Side-chain replacements in a minibinder designed against 7-cyano-7-deazaguanine synthase

The starting design is an 89-residue minibinder with a long N-terminal loop and three helices. It sits mainly against a loop of its target, 7-cyano-7-deazaguanine synthase from the DPANN group (the sequence may represent one domain). All structures and effects described here are computed, and none has been measured.

Target sequence: MKKKSLILFSGGIDSYVAMALEKQSGAECVSLSFEYAGQPDQEIRAIREISAIERVPNYIVRHPVIIGAKYGEKPVQFIPDNLVYYSMAIAFSRNNKISRIIGGQNKDDSVHATDAKNMFYEGLNKIIVNNYPDSVLEIVQPLLNMTKLEVVEKGLELNLPLELTWSCQNSGHKPCIFCSNCRSREEISKKLGVNL

Starting design: VKLPAGAKKSKDPGQFTYDMLILRGQVLRDNPDGDDDELYDALVKAIVDQYKANGLDDITDDKIDRILDWLRDNRDDLIEFLRDYDELR

Predicted complex (target, then binder):
Amino acid sequence: MKKKSLILFSGGIDSYVAMALEKQSGAECVSLSFEYAGQPDQEIRAIREISAIERVPNYIVRHPVIIGAKYGEKPVQFIPDNLVYYSMAIAFSRNNKISRIIGGQNKDDSVHATDAKNMFYEGLNKIIVNNYPDSVLEIVQPLLNMTKLEVVEKGLELNLPLELTWSCQNSGHKPCIFCSNCRSREEISKKLGVNL
Amino acid sequence: VKLPAGAKKSKDPGQFTYDMLILRGQVLRDNPDGDDDELYDALVKAIVDQYKANGLDDITDDKIDRILDWLRDNRDDLIEFLRDYDELR
């Protein structure tokens, strides 16, 4: 029987390459995406279009935005927390015969604390074993030892239509060029001699 | 700050990046009595200046022109973005 895997899918290059690698291993794949207020429309388009092309069912969770502002105070910032996202992925997986949760984090993402990021996912897997000892569920990070450049190279090697992905942090119809994600995409395009 | 792959950082409901929130604050502090045109022009300048300052060796006139085109195409959204912050003054 094929393994059933849940791809945490953002519509970006990394999660697409992670999806493709897991499909290539022969796993039956489904994907989980998170929608939030202020999400770029082109990110939603990328998620839907790529899921259709890859024939991977896509499920969407809309998570609440916590807004706590008092008169004269700055709005409360909602910092992304992979603990929240992976907890929802674990819950989804336990109810849907999923044995693997596939993240798309790469080596460059752990620039602050490489060991802490590894320990984070190792810690989550220990919690799964402790709380659900009969479960075969595990979190896997197939890109964790790859740089962003290496991830893009792998996507090109796999002939993925990477032009369908969305990297820009702004909600325009075109990439803004000036945000950090657009700059990273351009730098990699130049290094590889391709038009991403 | 790079965002982790596979999950997205929560962002301003106005559909602009965290870096844009920082630039907005700077523009408003530097132009406390600015009208829409003055604030928009200051924001455009701040964005272009930040791009040039953070750019590697490949800043081209074509890229600058494309950024300016994007800013012009989104002018109404950018003015709304500037005015949302103004409620905190």

The binder's Met20, Ile47, Tyr51, Ile67, Trp70 and Leu71 gather around target Phe178, while its N-terminal loop runs along target Gln169 to Ser171. At the edge, binder Asp58 and Lys63 form salt bridges with target Lys190 and Glu186, respectively. Each step alters the binder and is compared with the working design, the best one up to that point.

Step 1. p.Gln15Arg + p.Trp70Tyr. Loop residue Gln15 packs on target Gly38 and Ser171 and hydrogen-bonds to Ser171 through its backbone. Trp70, in helix 3, contacts target Asn170, Lys174, Cys176 and Phe178 and bonds to the Lys174 backbone. The likely effect of the pair is that binding gets stronger, and both replacements are carried forward. In a shifted pose, Arg15 adds a backbone-to-backbone bond with Ser171, and Tyr70 bonds to the Ser171 backbone while still packing on Cys176 and Phe178. Holding this target loop from two directions may explain the gain, though the individual contributions are unresolved.

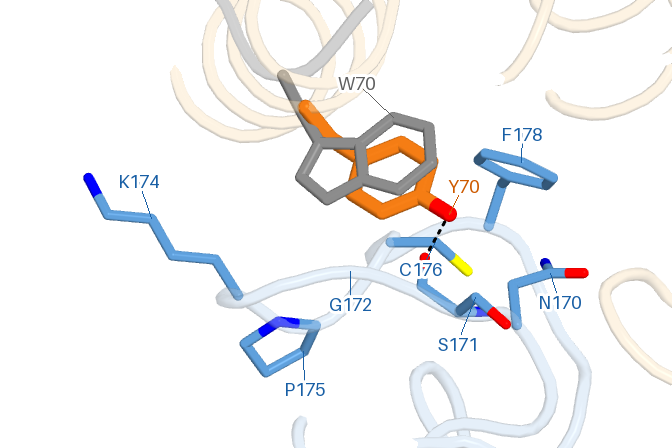
Binder p.Trp70Tyr beside target Ser171, Lys174, Cys176 and Phe178, with the old side chain in gray, the new one in orange and target residues in blue. Throughout, dashed lines are the polar contacts of just the one model drawn; the text counts only contacts that most of the models share.

Step 2. p.Leu3Ser + p.Tyr70Phe. Leu3, in the N-terminal loop, has no stable contact with the target, whereas Tyr70 supplies the bond to the target Ser171 backbone. For this variant, the interface is predicted to bind much worse, and it is set aside. Ser3 makes no lasting contact either. Phe70 still packs on target Cys176 and Phe178 but, lacking a hydroxyl, loses Ser171, which is the most plausible cause.

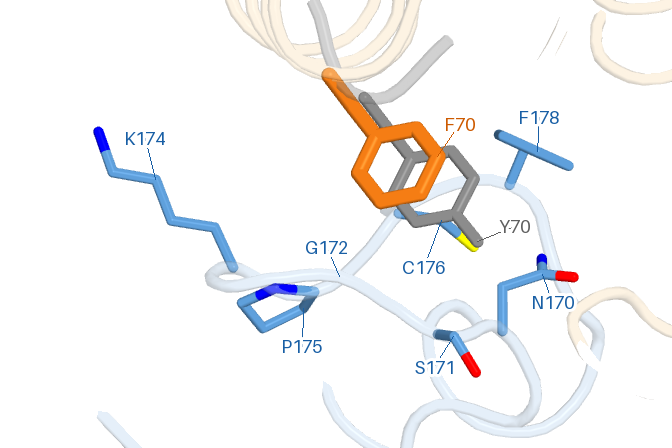
Binder p.Tyr70Phe with target Ser171, Cys176 and Phe178.

Step 3. p.Pro4His + p.Ile67Leu. Loop residue Pro4 does not engage the target, and Ile67 in helix 3 rests on target Ile177 and Phe178. As a result of these replacements, predicted affinity is lost, and neither is retained. His4 remains unengaged and Leu67 keeps both partners, but the pose shifts: binder Tyr51 gains target Ile177 while binder Leu71 leaves Phe178. The different branching of leucine may disturb the packing around that ring, although removing the proline could also matter.

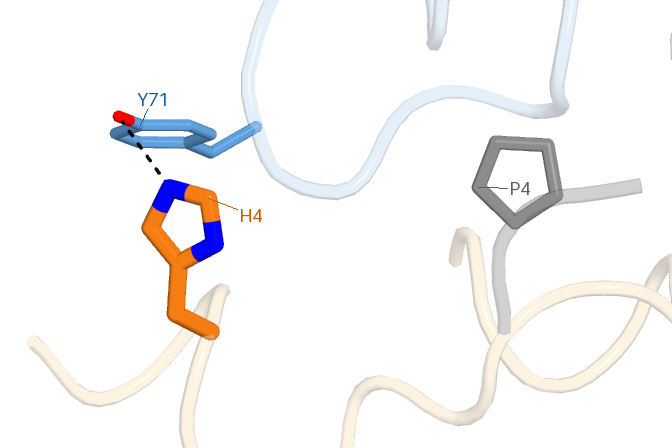
Binder p.Pro4His near target Tyr71, with the old binder superimposed on the new pose.

Step 4. p.Asn54Leu + p.Asp77Lys. In the working design, Asn54 in helix 2 only grazes target Arg183, and Asp77 in helix 3 has no persistent partner on the target. Binding is expected to get stronger with this pair, which enters the working design. Leu54 packs on Arg183, and Lys77 lightly touches target Ser171 and Gly172. Arginine offers a nonpolar stem and flat faces against which leucine can lie, so the new packing is a reasonable explanation, with Lys77 possibly contributing.

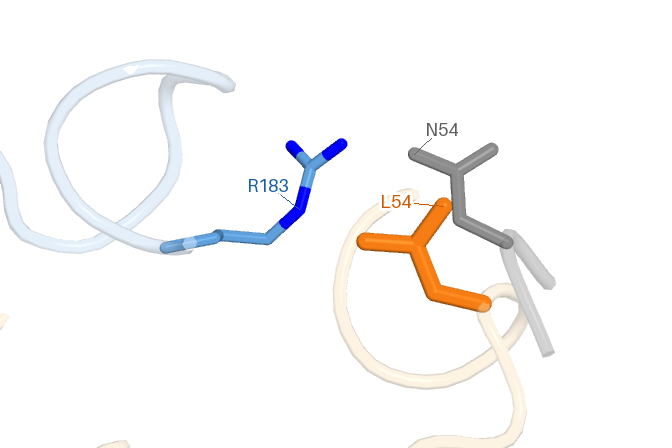
Binder p.Asn54Leu with target Arg183.

Step 5. p.Phe16Met + p.Leu21Val. Loop residue Phe16 lies against target Asn170, and Leu21 in helix 1 against target Pro75. The modelled interface of this variant binds worse, so the working design stands. Met16 still reaches Asn170, but the shorter Val21 loses Pro75, and binder Arg15 loses its backbone-to-backbone bond with target Ser171. A flexible methionine may brace the binder loop less well than a ring, and the lost proline contact may add to the cost.

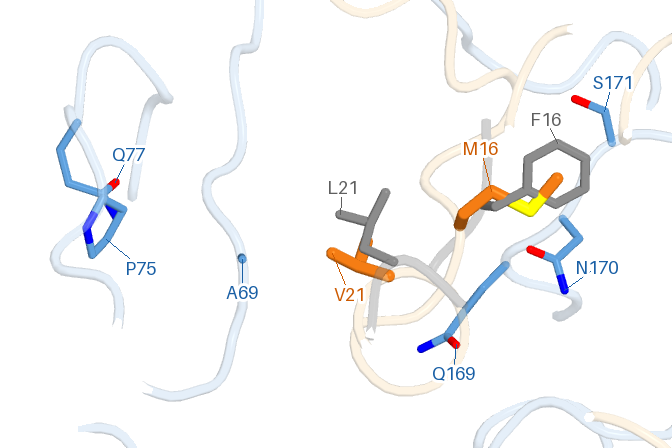
Binder p.Phe16Met + p.Leu21Val with target Pro75, Gln169, Asn170 and Ser171.

Step 6. p.Ile22Val + p.Tyr70Phe. Ile22 in helix 1 has no regular target contact. Tyr70 bonds to the target Ser171 backbone and packs on Ser171, Pro175, Cys176 and Phe178. With these replacements, much of the predicted affinity is lost, and both are dropped. Val22 brushes target Pro75, and Phe70 keeps every partner except Ser171. Seeing the same loss as in step 2, with a different accompanying replacement, strengthens the inference that the tyrosine hydroxyl matters.

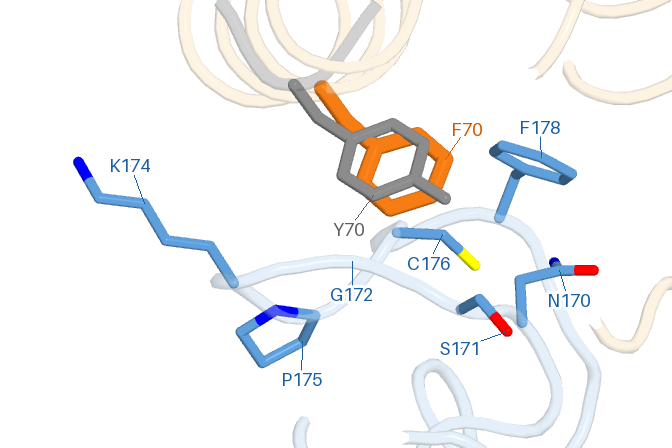
Binder p.Tyr70Phe with target Ser171, Pro175, Cys176 and Phe178.

Step 7. p.Lys11Leu + p.Phe16Met. Both sites are in the N-terminal loop, where Lys11 has no settled target contact and Phe16 packs on target Asn170. The likely effect is that binding gets weaker, and the pair is not adopted. Leu11 finds target Leu8, Phe34 and Tyr85, but Met16 only skims target Gln169 and Asn170. Binder Arg15 loses its backbone-to-backbone bond with Ser171, and binder Thr17 its bond to Asn170. The new hydrophobic contacts apparently fail to compensate for the loosened loop.

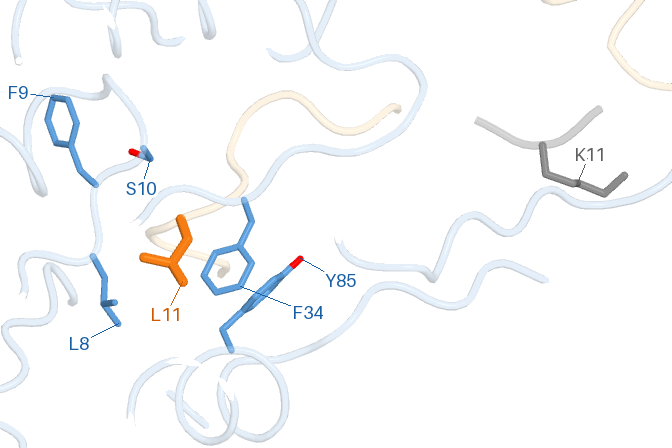
Binder p.Lys11Leu with target Leu8, Phe34 and Tyr85, the old binder superimposed on the new pose.

Step 8. p.Phe16His + p.Asp19Gln + p.Glu87Asp. Phe16 contacts target Asn170, while Asp19 in helix 1 and Glu87 in helix 3 hold no target residue steadily. For this variant, the interface is computed to bind worse, and the working design is unchanged. The binder adopts a different pose, in which His16 and Gln19 lack stable contacts and Asp87 just reaches target Ala69. A smaller, more polar ring may substitute poorly for phenylalanine, but the three effects cannot be separated.

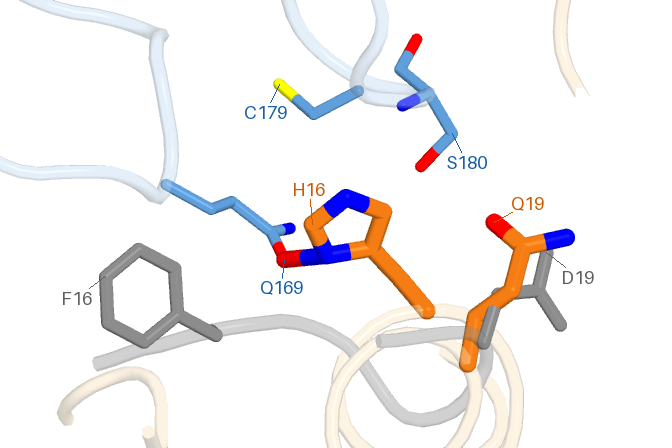
Binder p.Phe16His + p.Asp19Gln near target Gln169, Cys179 and Ser180, with the old binder superimposed on the new pose.

Step 9. p.Lys8Thr + p.Met20Glu. Loop residue Lys8 makes no lasting target contact, and Met20 in helix 1 packs on target Phe178. Predicted affinity falls sharply as a result of the pair, which is discarded. Thr8 contacts target Ser10, while Glu20 leaves Phe178 and only grazes target Gln169 and Asn170. The binder loop loses the Arg15 backbone-to-backbone bond, the Phe16 packing and the Thr17 bond. A carboxylate is costly to bury against an aromatic ring, so Glu20 probably unsettles this whole region.

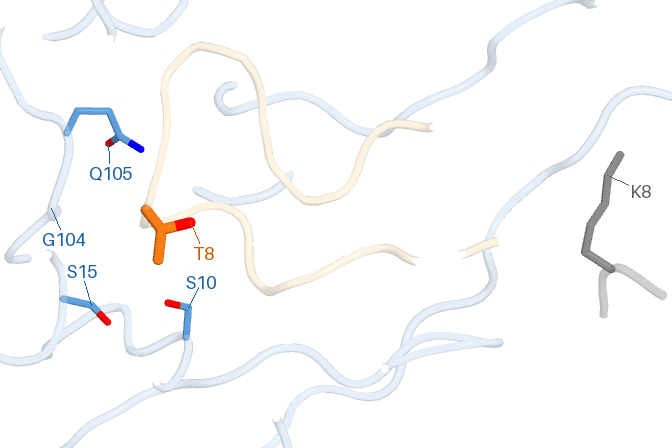
Binder p.Lys8Thr near target Ser10, Ser15, Gly104 and Gln105, with the old binder superimposed on the new pose.

Step 10. p.Leu21Trp + p.Ile67Phe. Leu21 packs on target Pro75, and Ile67 on target Ile177 and Phe178. Binding is expected to get far weaker, and neither replacement is kept. The variant cannot be placed reliably on the target, so no new contacts can be assigned. Both replacements put bulky rings where aliphatic side chains already meet the target, making crowding a plausible cause.

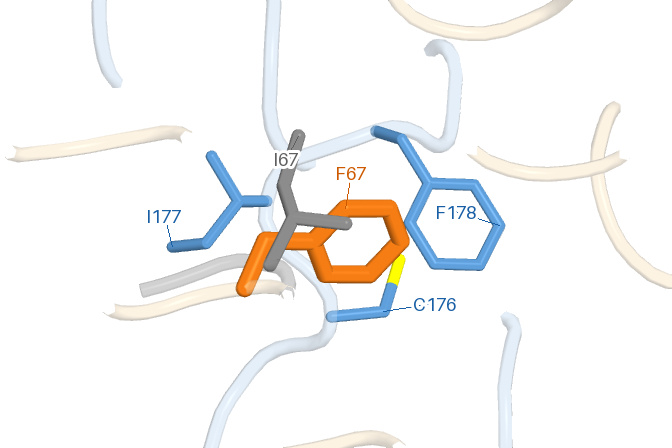
Binder p.Ile67Phe with target Cys176, Ile177 and Phe178, the variant superimposed on the earlier pose.

Step 11. p.Val1Glu + p.Tyr18Thr. The terminal Val1 has no stable target partner, and Tyr18 in helix 1 lies on target Lys74, Pro75 and Gln77. The predicted interface of this variant binds about as well as before, and the working design stays in place. Glu1 remains unengaged, and Thr18 retains only Gln77. The additional contacts of the tyrosine ring therefore seem to contribute little.

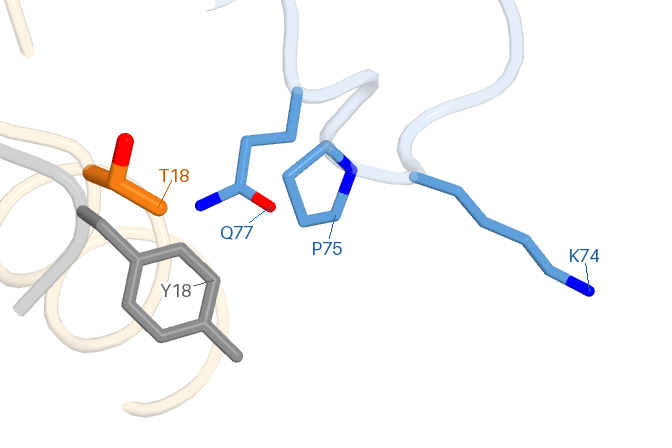
Binder p.Tyr18Thr with target Lys74, Pro75 and Gln77.

Step 12. p.Thr17Ser + p.Leu88Glu + p.Arg89Gln. Loop residue Thr17 packs on target Gln169 and bonds through its backbone to Asn170. At the C terminus, Leu88 lightly touches target Lys70 and Arg89 has no regular contact. As a result of these replacements, predicted affinity is gained, and all three are carried forward. Ser17 preserves both interactions, Glu88 has no steady partner, and Gln89 brushes target Lys70 and Glu73. These contacts do not explain the gain, although a more negative tail near Lys70 could help.

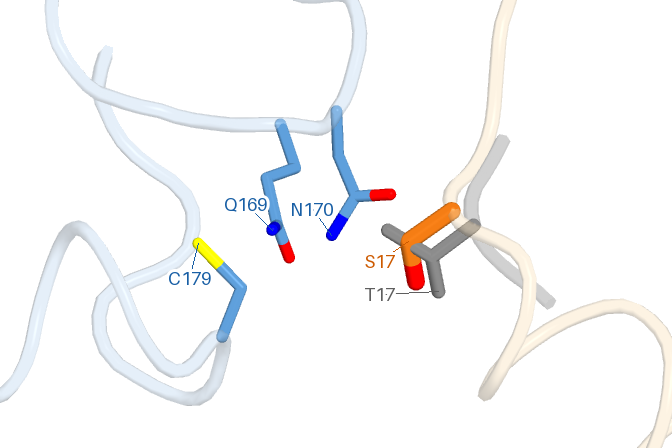
Binder p.Thr17Ser with target Gln169, Asn170 and Cys179.

Step 13. p.Pro13Arg + p.Phe16His + p.Asp19Gln. Of these residues, only Phe16 has a stable target contact, with Asn170. The likely effect is that binding gets much weaker, and the variant is set aside. Arg13 grazes target Tyr36, while His16 and Gln19 are unengaged. Binder Arg15 loses its backbone-to-backbone bond with target Ser171, and binder Ser17 its bond to Asn170. The drop exceeds that in step 8, perhaps because losing the rigid proline further loosens the loop.

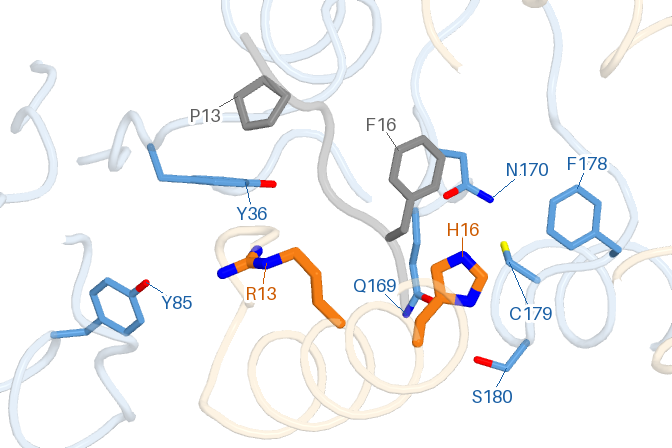
Binder p.Pro13Arg + p.Phe16His near target Tyr36, Gln169 and Asn170, with the old binder superimposed on the new pose.

Step 14. p.Lys2Trp + p.Ile47Pro. Lys2, near the N terminus, has no persistent target contact, whereas Ile47 in helix 2 packs on target Phe178. This variant is predicted to bind far worse and is not retained. No dependable pose emerges. Proline lacks the amide hydrogen needed within a helix, so Pro47 probably distorts helix 2 as well as removing a side chain that meets Phe178.

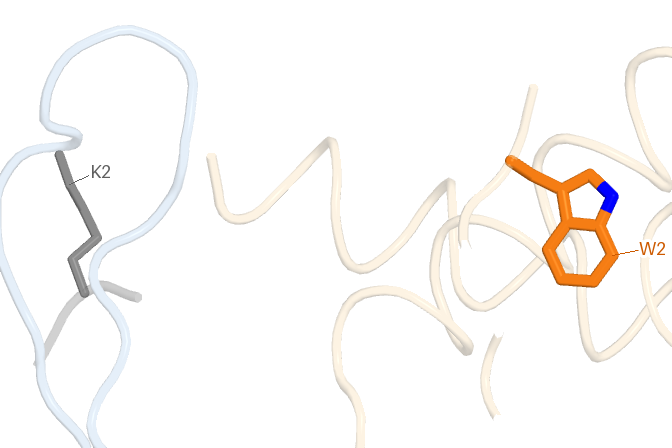
Binder p.Lys2Trp, with the variant superimposed on the earlier pose and no target residue close enough to be drawn.

Step 15. p.Val1Ala + p.Leu54Lys. Val1 does not engage the target, and Leu54 rests on target Arg183. With this pair, computed affinity is largely lost, and the working design stands. The position of the binder becomes too uncertain to assign contacts. Since position 1 appears to tolerate glutamate in step 11, the likelier cause is Lys54, which would bring a positive charge up against Arg183.

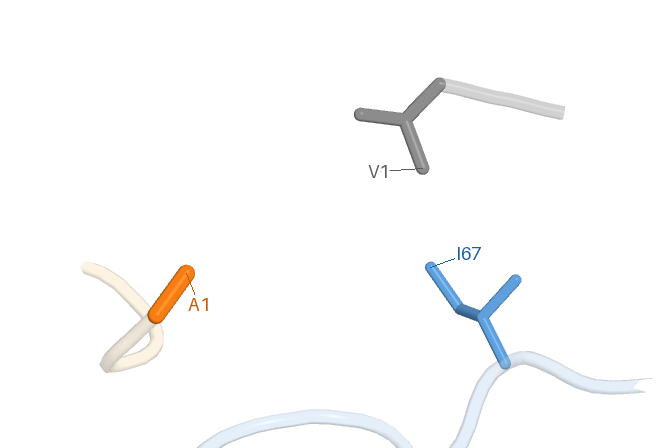
Binder p.Val1Ala near target Ile67, with the variant superimposed on the earlier pose.

Step 16. p.Met20Phe + p.Tyr70His + p.Asn74Val. Met20 and Tyr70 both pack on target Phe178, and Tyr70 also holds Ser171, Pro175 and Cys176. Asn74 in helix 3 skims target Ser171 and Gly172. Binding is expected to get much weaker, and none of the three is adopted. Phe20 contacts target Asn170 and Phe178, and Val74 keeps the same light contacts. His70 preserves the Ser171 bond but loses Phe178, as does binder Leu71, while binder Asp19 and Gln50 move onto that ring and binder Lys63 gains target Ile177. Exchanging nonpolar neighbors of Phe178 for polar ones may account for the loss, and the Ser171 bond alone appears insufficient.

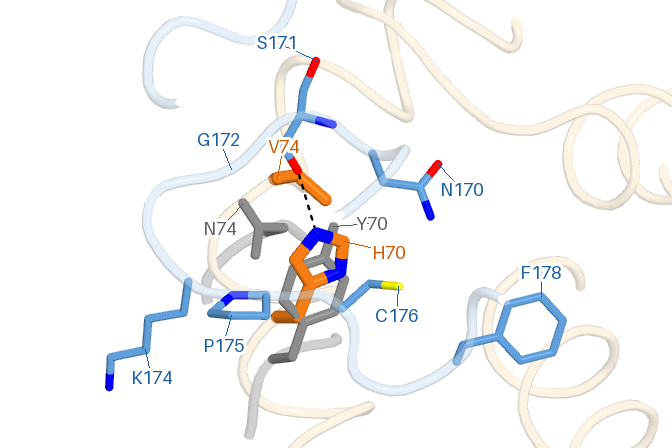
Binder p.Tyr70His + p.Asn74Val with target Ser171, Gly172, Pro175, Cys176 and Phe178.

The best design overall comes from step 12 and carries p.Gln15Arg + p.Thr17Ser + p.Asn54Leu + p.Trp70Tyr + p.Asp77Lys + p.Leu88Glu + p.Arg89Gln. It is predicted to bind far better than the starting design, and its interface is modelled with confidence.

Final design: VKLPAGAKKSKDPGRFSYDMLILRGQVLRDNPDGDDDELYDALVKAIVDQYKALGLDDITDDKIDRILDYLRDNRDKLIEFLRDYDEEQ

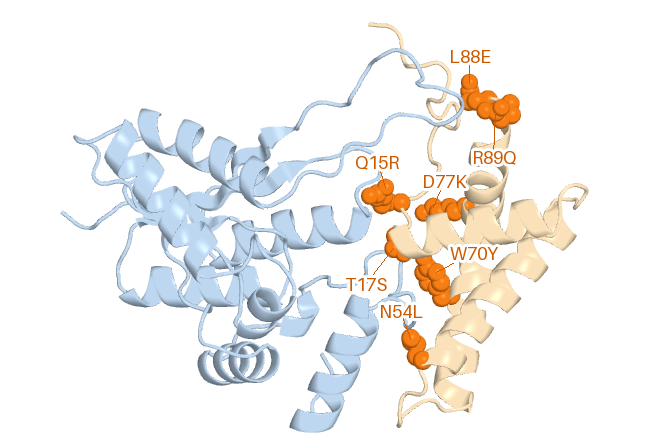
The final complex, with the target in pale blue, the binder in pale orange and side chains that differ from the start as orange spheres.

Because replacements are always combined, preferences at single positions remain inferences. The predictions favor a close-fitting nonpolar enclosure for target Phe178, formed by binder Met20, Ile47, Tyr51, Ile67, Tyr70 and Leu71. Tyrosine suits position 70 because it both packs on that ring and bonds to the target Ser171 backbone. Along target Gln169 to Ser171, they favor backbone hydrogen bonds from binder Arg15 and Ser17, with phenylalanine between them. At the edge, they favor leucine at position 54 against target Arg183, and the salt bridges from binder Asp58 and Lys63 to target Lys190 and Glu186 persist. They argue against a buried charge at binder position 20, a positive charge at 54, proline within helix 2, added bulk at 21 and 67 together, and new contacts that come at the expense of the loop's hydrogen bonds.